A lysine near the end of a helix marks this site on cytochrome c from Sedimenticola, a surface where basic side chains surround a patch of mostly small, nonpolar residues. The binder is a helical minibinder of 92 residues. All structures and binding effects described here come from computation rather than measurement.

Target sequence: MKKWFTQSLLASCLTGSLCYSASLIASESIQGAIDFRESVMTTFKWYLQPMGAMAKDKIPFDAALFSSRAEGLANATRLDVTEGFPEGSDEDTEALPKIWQNWDDFKSKYQVLQKEAAELQRVAAMGDEAAMKAQFGKTAKTCGGCHKAYRKKK

Starting binder: DDDDGLSPKEFALKILKEFKEKAKKKNFKGYPEEEADKLLKKVENSPGDPLAEVYALYYFFMEIMDYDPDDPMVQFAYKMADKIDDYLDRNE

In silico complex, binder last:
């Protein structure tokens, strides 16, 4: 029984884990920025999807679910996704090099999305289905506008 | 080919039918036929001419635009979204 407790396996695992974690935290890279912006975009899609399905009548309208997702989108868009677009981060991605040639416009388009998402949360809190769907449409158009301007079409 | 004289309902029907016809003619891989058919019925049965139907159609194409940009269906969805942008800019 004492031989079992004298083996240092647990201490070695803890030490190795801490060193490994510290090494991962110390690095910021182009790939890290790409991962950040793609994760943020995936987060936006998560919140948009049920609202879009309701707008298309693919699922029945649910004011509580819509409001919850509108709030989540507004919160997520407070993240500055443009921080995930350092110059040179377009290689092997869908991002177009003209983002950095038109940086002020790119940031402005994201700021419009942030504004429209905040308005969507405000409108959704009032519970008017027609107004909620109309403001959702304006918000979604902002997303599409940026994608058309700055994503590869081929 | 000017869409300015179309009501929101007429415009949405025209764009969606054009997409469906192209998808069949070109045999678009991954074409969301069931969703497109449901959206067509929604627009046809709309009681009025609200811009909401045009916005719902925009979101339908935006979801397709999120796919592989080399996909011919995605490329055509970008064309449809451009037409909707132009319509909304003139009719909002």
């Amino acid at each position: 029984m004492k031989k079992w407790f004298t083996q240092s396996l647990l201490a070695s695992c803890l030490t190795g884990s801490l060193c490994y974690s510290a090494s991962l935290i110390a690095s910021e890279s182009i790939q890290g920025a790409i991962d950040f912006r793609e994760s943020v975009m995936t987060t936006f899609k998560w919140y948009l999807q049920p609202m879009g399905a309701m707008a298309k009548d693919k699922i029945p309208f649910d004011a509580a679910l819509f409001s919850s997702r509108a709030e989540g989108l507004a919160n997520a868009t407070r993240l500055d996704v443009t921080e995930g677009f350092p110059e040179g981060s377009d290689e092997d991605t869908e991002a177009l090099p003209k983002i950095w040639q038109n940086w002020d416009d790119f940031k402005s388009k994201y700021q419009v999305l942030q504004k429209e998402a905040a308005e969507l949360q405000r409108v959704a809190a009032m519970g008017d289905e027609a107004a909620m769907k109309a403001q959702f449409g304006k918000t979604a158009k902002t997303c599409g506008g940026c994608h058309k301007a700055y994503r590869k079409k081929k | 080919d000017d869409d300015d004289g179309l009501s929101p309902k007429e415009f949405a029907l025209k764009i969606l039918k054009e997409f469906k016809e192209k998808a069949k003619k070109k045999n678009f891989k991954g074409y969301p036929e069931e969703e497109a058919d449901k959206l067509l019925k929604k627009v046809e049965n709309s009681p009025g001419d609200p811009l909401a139907e045009v916005y719902a159609l925009y979101y339908f194409f935006m979801e397709i635009m999120d796919y592989d940009p080399d996909d011919p269906m995605v490329q055509f969805a970008y064309k449809m979204a451009d037409k909707i942008d132009d319509y909304l800019d003139r009719n909002e």

That lysine, target K56, initially lies against binder L39, K42, A56 and Y59 and pairs with binder E35 and E63. Each round mutates the best design so far.

Round 1 tests Y58L+D66S+Y78F. Binder Y58 rests on target A140, K141 and G144, D66 pairs with target K45 and R151, and Y78 touches target K148 and K153. The combination greatly weakens predicted binding and is dropped. No reliable pose emerges, so the lost salt bridges are only one possible cause.

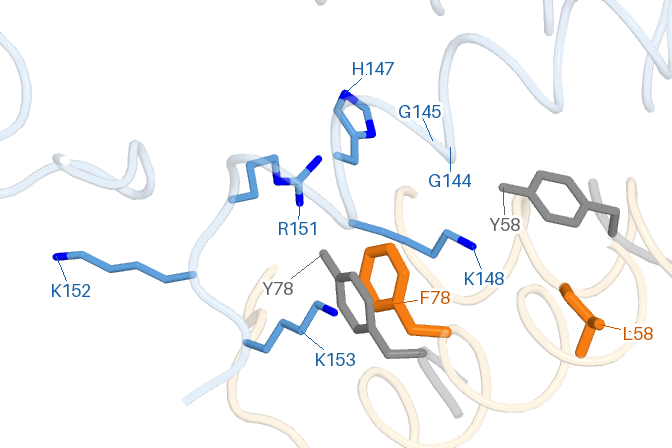
Y58L and Y78F laid onto the earlier pose near target G144, K148 and K153, with old side chains gray, new ones orange and target residues blue. Here and below, any dashes link polar atoms that lie close in one sampled model; the text follows the consensus of the predictions, so the two can differ.

Round 2 tests Y55N+D85L+L88N. Binder Y55 covers target G137, K138 and K141, D85 pairs with target K141 and K148, and L88 leans on K141. In this variant, the modelled hold is far weaker, and the starting design stays. The binder cannot be placed reliably, perhaps because packing and charge pairing around target K141 are removed together.

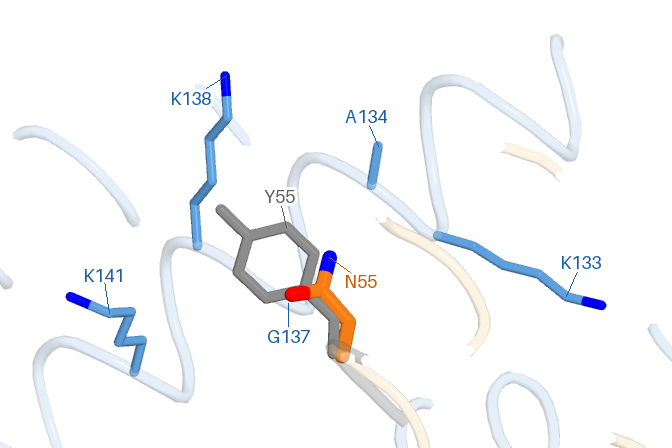
Y55N laid onto the earlier pose near target G137, K138 and K141.

Round 3 tests K42Y+Y55H+A56S+D66S. Besides revisiting Y55 and D66, it alters binder K42 and A56, which touch target K56; K42 also pairs with target D57. Predicted affinity falls sharply, and the set is discarded. Again there is no dependable pose. Changes at 55 and 66 recur from the earlier losses, but neither is isolated.

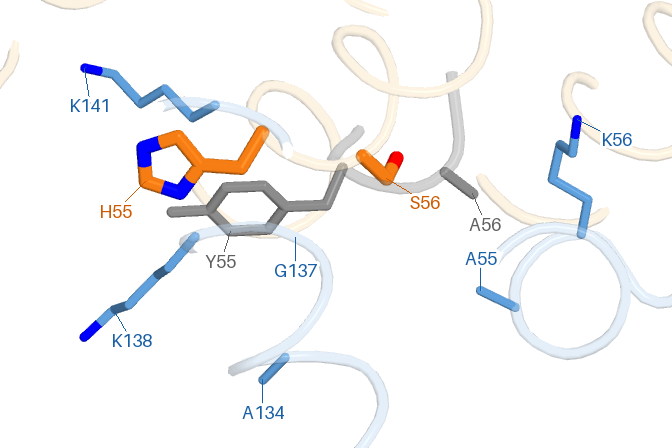
Y55H and A56S near target K56, G137 and K138.

Round 4 tests K42M alone, replacing the binder lysine that lies along target K56 and forms a salt bridge with D57. The mutation strengthens predicted binding and is kept. M42 touches both residues without the salt bridge. Methionine plausibly preserves the packing while removing a positive charge beside target K56.

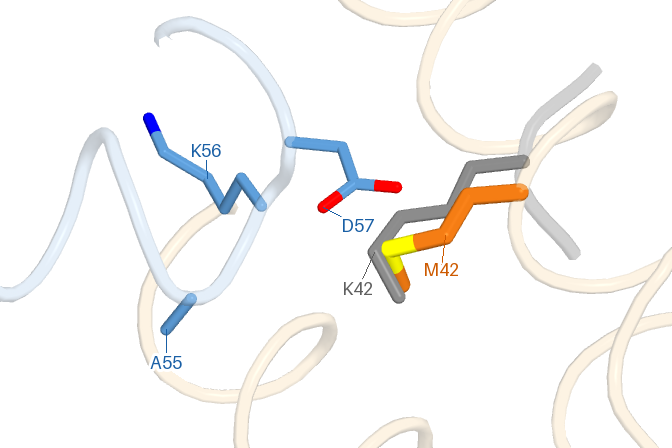
K42M beside target A55, K56 and D57.

Round 5 tests N45K+Y58H+Y78E. Binder N45 has no lasting contact, Y58 touches target K141 and G144, and Y78 touches target K148 and K153. The modelled hold is stronger, and all three carry forward. Binder K45 remains uninvolved, H58 rests on target K141, and E78 pairs with target K153, while binder D66 loses target K45. The new charge pair is a likely contributor, though it is not tested alone.

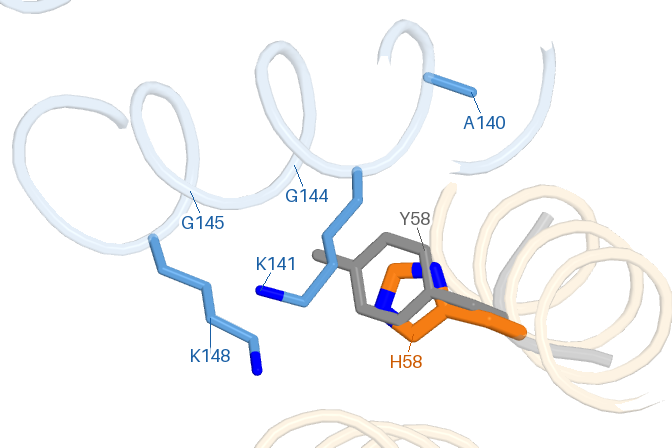
Y58H near target A140, K141 and G144.

Round 6 tests K38H+M65E+D66E+Y67G. Binder K38 grazes target D57 and K58, D66 pairs with target R151, and M65 and Y67 have no stable partner at this stage. Predicted affinity improves, and the set is adopted. H38 hydrogen-bonds to the side chain and backbone of target D57, E65 pairs with target K148, and E66 keeps R151. Binder E92 gains a salt bridge to target K138, while binder M62 leaves target G144. The added polar contacts may jointly explain the gain.

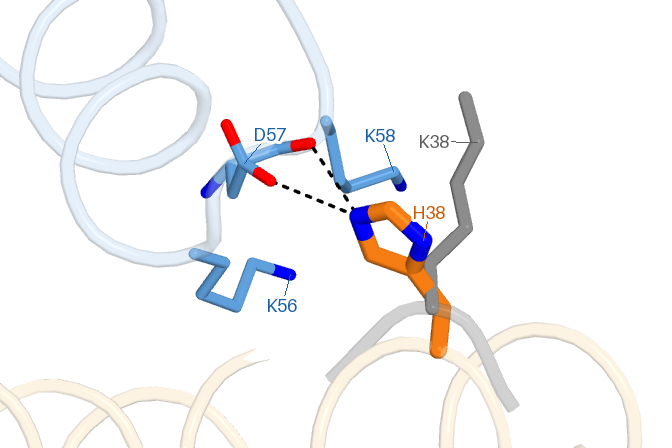
K38H beside target K56, D57 and K58.

Round 7 tests F60W+E78K+L88E. Binder F60 brushes target K56, E78 pairs with target K153, and L88 rests on target K141. The mutations greatly weaken predicted binding and are dropped. W60 packs against K56 and E88 pairs with K141, but K78 faces the like charge of K153, and binder E35 and E65 lose salt bridges to target K56 and K148. Repulsion is a reasonable suspect.

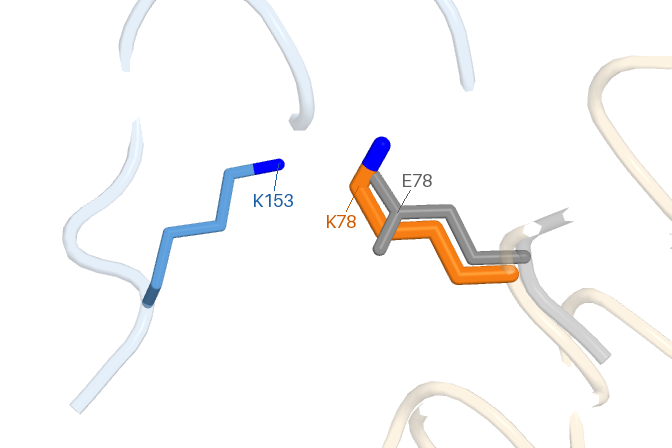
E78K beside target K153.

Round 8 tests S7T, at a binder loop position with no persistent target contact. The modelled hold is essentially unchanged, and S7 stays. T7 finds no partner either, which probably explains the result.

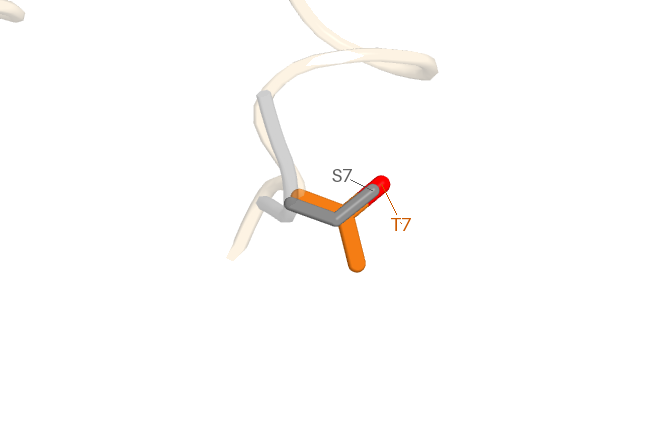
S7T, with no target residue close enough to draw.

Round 9 tests Y59A+F60L+D82A. Binder Y59 sits among target G52, K56, F136 and A140, F60 skims K56, and D82 pairs with target K148. Predicted affinity drops far below that of the best design so far, which stands. None of the replacements holds a contact, and binder H38 trades its hydrogen bonds with target D57 for one to the K56 backbone. Uncovering the nonpolar patch and removing a charge pair probably both contribute.

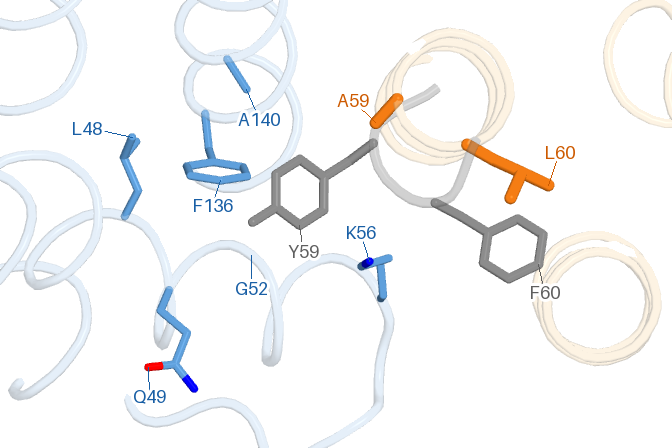
Y59A and F60L near target G52, K56, F136 and A140.

Round 10 tests P69S, at a binder loop proline lying against target K153 and K154. The mutation strengthens predicted binding and is kept. S69 still touches K153 and hydrogen-bonds to the K154 backbone through both its own backbone and its side chain, although binder E92 loses its salt bridge. Serine offers an amide hydrogen and a hydroxyl that proline lacks, a likely source of the gain.

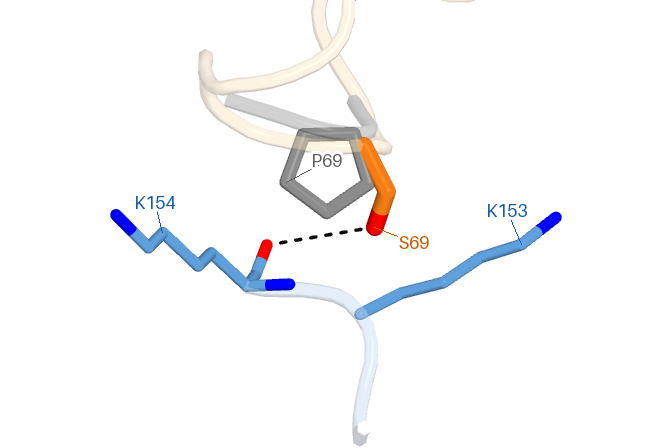
P69S beside target K153 and K154.

Round 11 tests L39Y+Y59M+D85Y. Binder L39 touches target K56, Y59 covers the nonpolar patch, and D85 pairs with target K141. The modelled hold is about the same, and the set is not adopted. Y39 and Y85 lie against the same lysines, and M59 reaches target K56, F136 and A140. Methionine may supply much of the packing that tyrosine provides, though the other mutations could mask a cost.

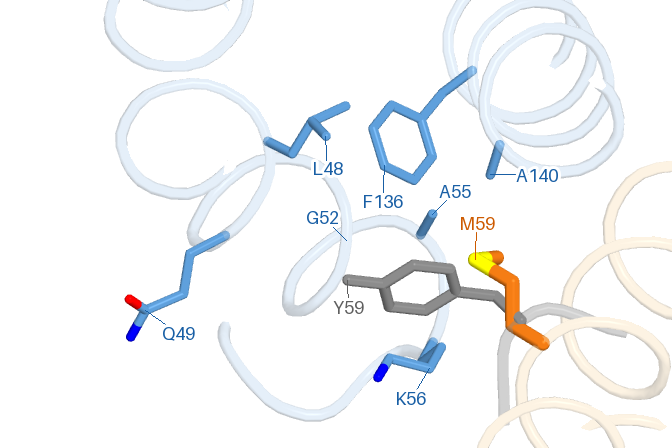
Y59M near target G52, K56, F136 and A140.

Round 12 tests A52P, where the binder alanine only just reaches target A130, K133 and A134. Predicted affinity is roughly retained, and the best design so far stands. P52 settles on A130 and binder M62 gains target K141, while binder M42 loses target D57. These small shifts may cancel.

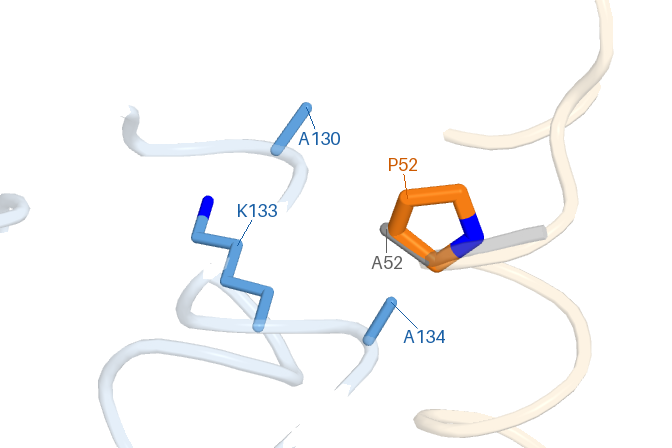
A52P near target A130, K133 and A134.

Round 13 tests Y59L+F60Q+D85W, replacing the binder's tyrosine on the nonpolar patch, its phenylalanine at the edge of target K56 and an aspartate paired with target K141. The set weakens predicted binding and is dropped. L59 keeps target G52, K56 and F136 but misses A140. Q60 hydrogen-bonds to K56, and W85 spreads from target K141 to K148. The new contacts apparently fail to offset the losses, which include the salt bridge at 85 and the backbone pairing of binder S69.

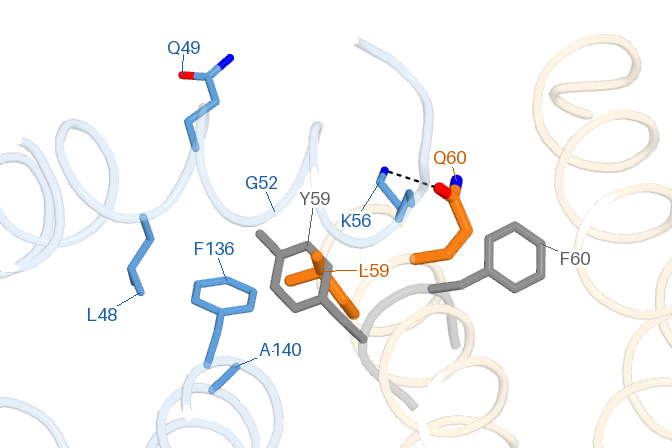
Y59L and F60Q near target G52, K56, F136 and A140.

Round 14 tests L39F+A52P+L57I. Binder L39 rests on target K56, A52 grazes target A130, K133 and A134, and L57 has no regular contact. The modelled hold is stronger, and all three are kept. F39 lies on K56, P52 meets A130, and I57 stays off the target. Binder H38 shifts to the K56 backbone, while binder E35 loses its pairing with that lysine. Since A52P alone is neutral, L39F, L57I or the combination presumably matters; the contacts do not settle which.

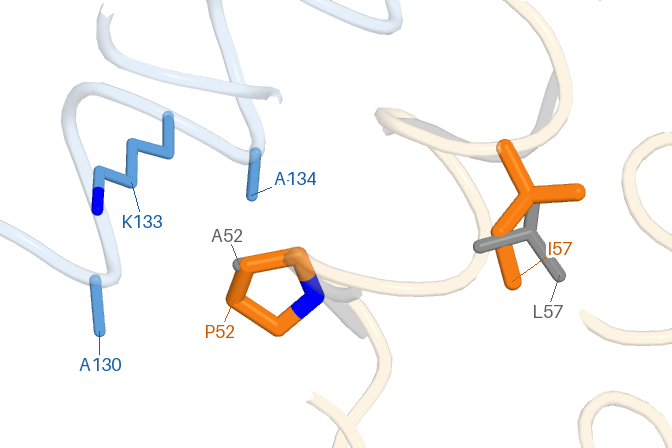
A52P and L57I, shown with target A130, K133 and A134.

Round 15 tests F39Q+Y55E+S69E. Binder F39 touches target K56, Y55 covers target A134, G137 and K138, and S69 bonds to the backbone of target K154. Predicted affinity is greatly diminished, and the set is discarded. Q39 hydrogen-bonds to the K56 backbone, E55 scarcely reaches the target, and E69 touches target K153 without the K154 bonds. Binder E53 also comes near the like charge of target D57. Acids seem to be poor substitutes for close packing and backbone bonds, even on this basic surface.

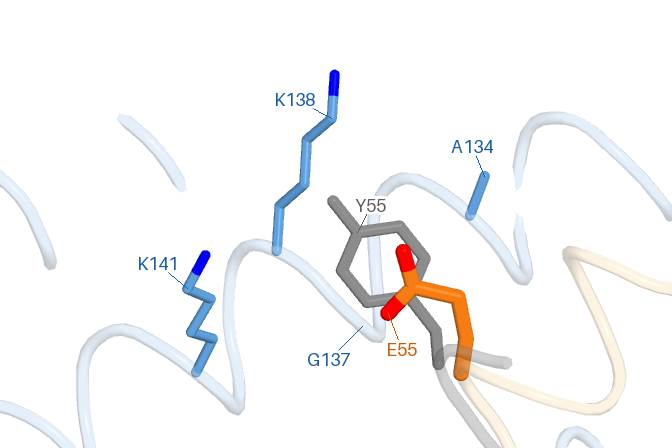
Y55E near target A134, G137, K138 and K141.

The best design overall comes from round 14 and carries K38H+L39F+K42M+N45K+A52P+L57I+Y58H+M65E+D66E+Y67G+P69S+Y78E. It is predicted to bind far better than the starting design, and its interface is modelled with confidence.

Final binder: DDDDGLSPKEFALKILKEFKEKAKKKNFKGYPEEEADHFLKMVEKSPGDPLPEVYAIHYFFMEIEEGDSDDPMVQFAEKMADKIDDYLDRNE

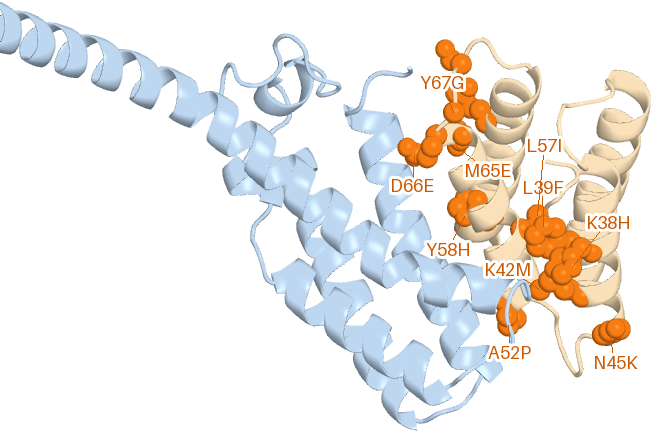
The final complex, with the target pale blue, the binder pale orange and side chains that differ from the start as orange spheres.

The predictions favor a binder that surrounds target K56 with nonpolar side chains, here F39, M42, A56 and F60, while E63 meets its charge. They favor tyrosine at binder position 55 over target G137, and tyrosine or possibly methionine at 59, reaching both F136 and A140 of the target. Around this center, they favor binder acids facing target bases: E65 and D82 for K148, E66 for R151, E78 for K153, and D85 and D89 for K141. At the edges, binder H38 and S69 supply hydrogen bonds to the target backbone.

Only K42M and P69S show predicted gains in isolation, so the other preferences rest on grouped mutations and modelled contacts. With that caution, the predictions argue against small or polar replacements at binder position 55, short side chains at 59, a positive charge at 42 or 78, and removal of the acid at 66.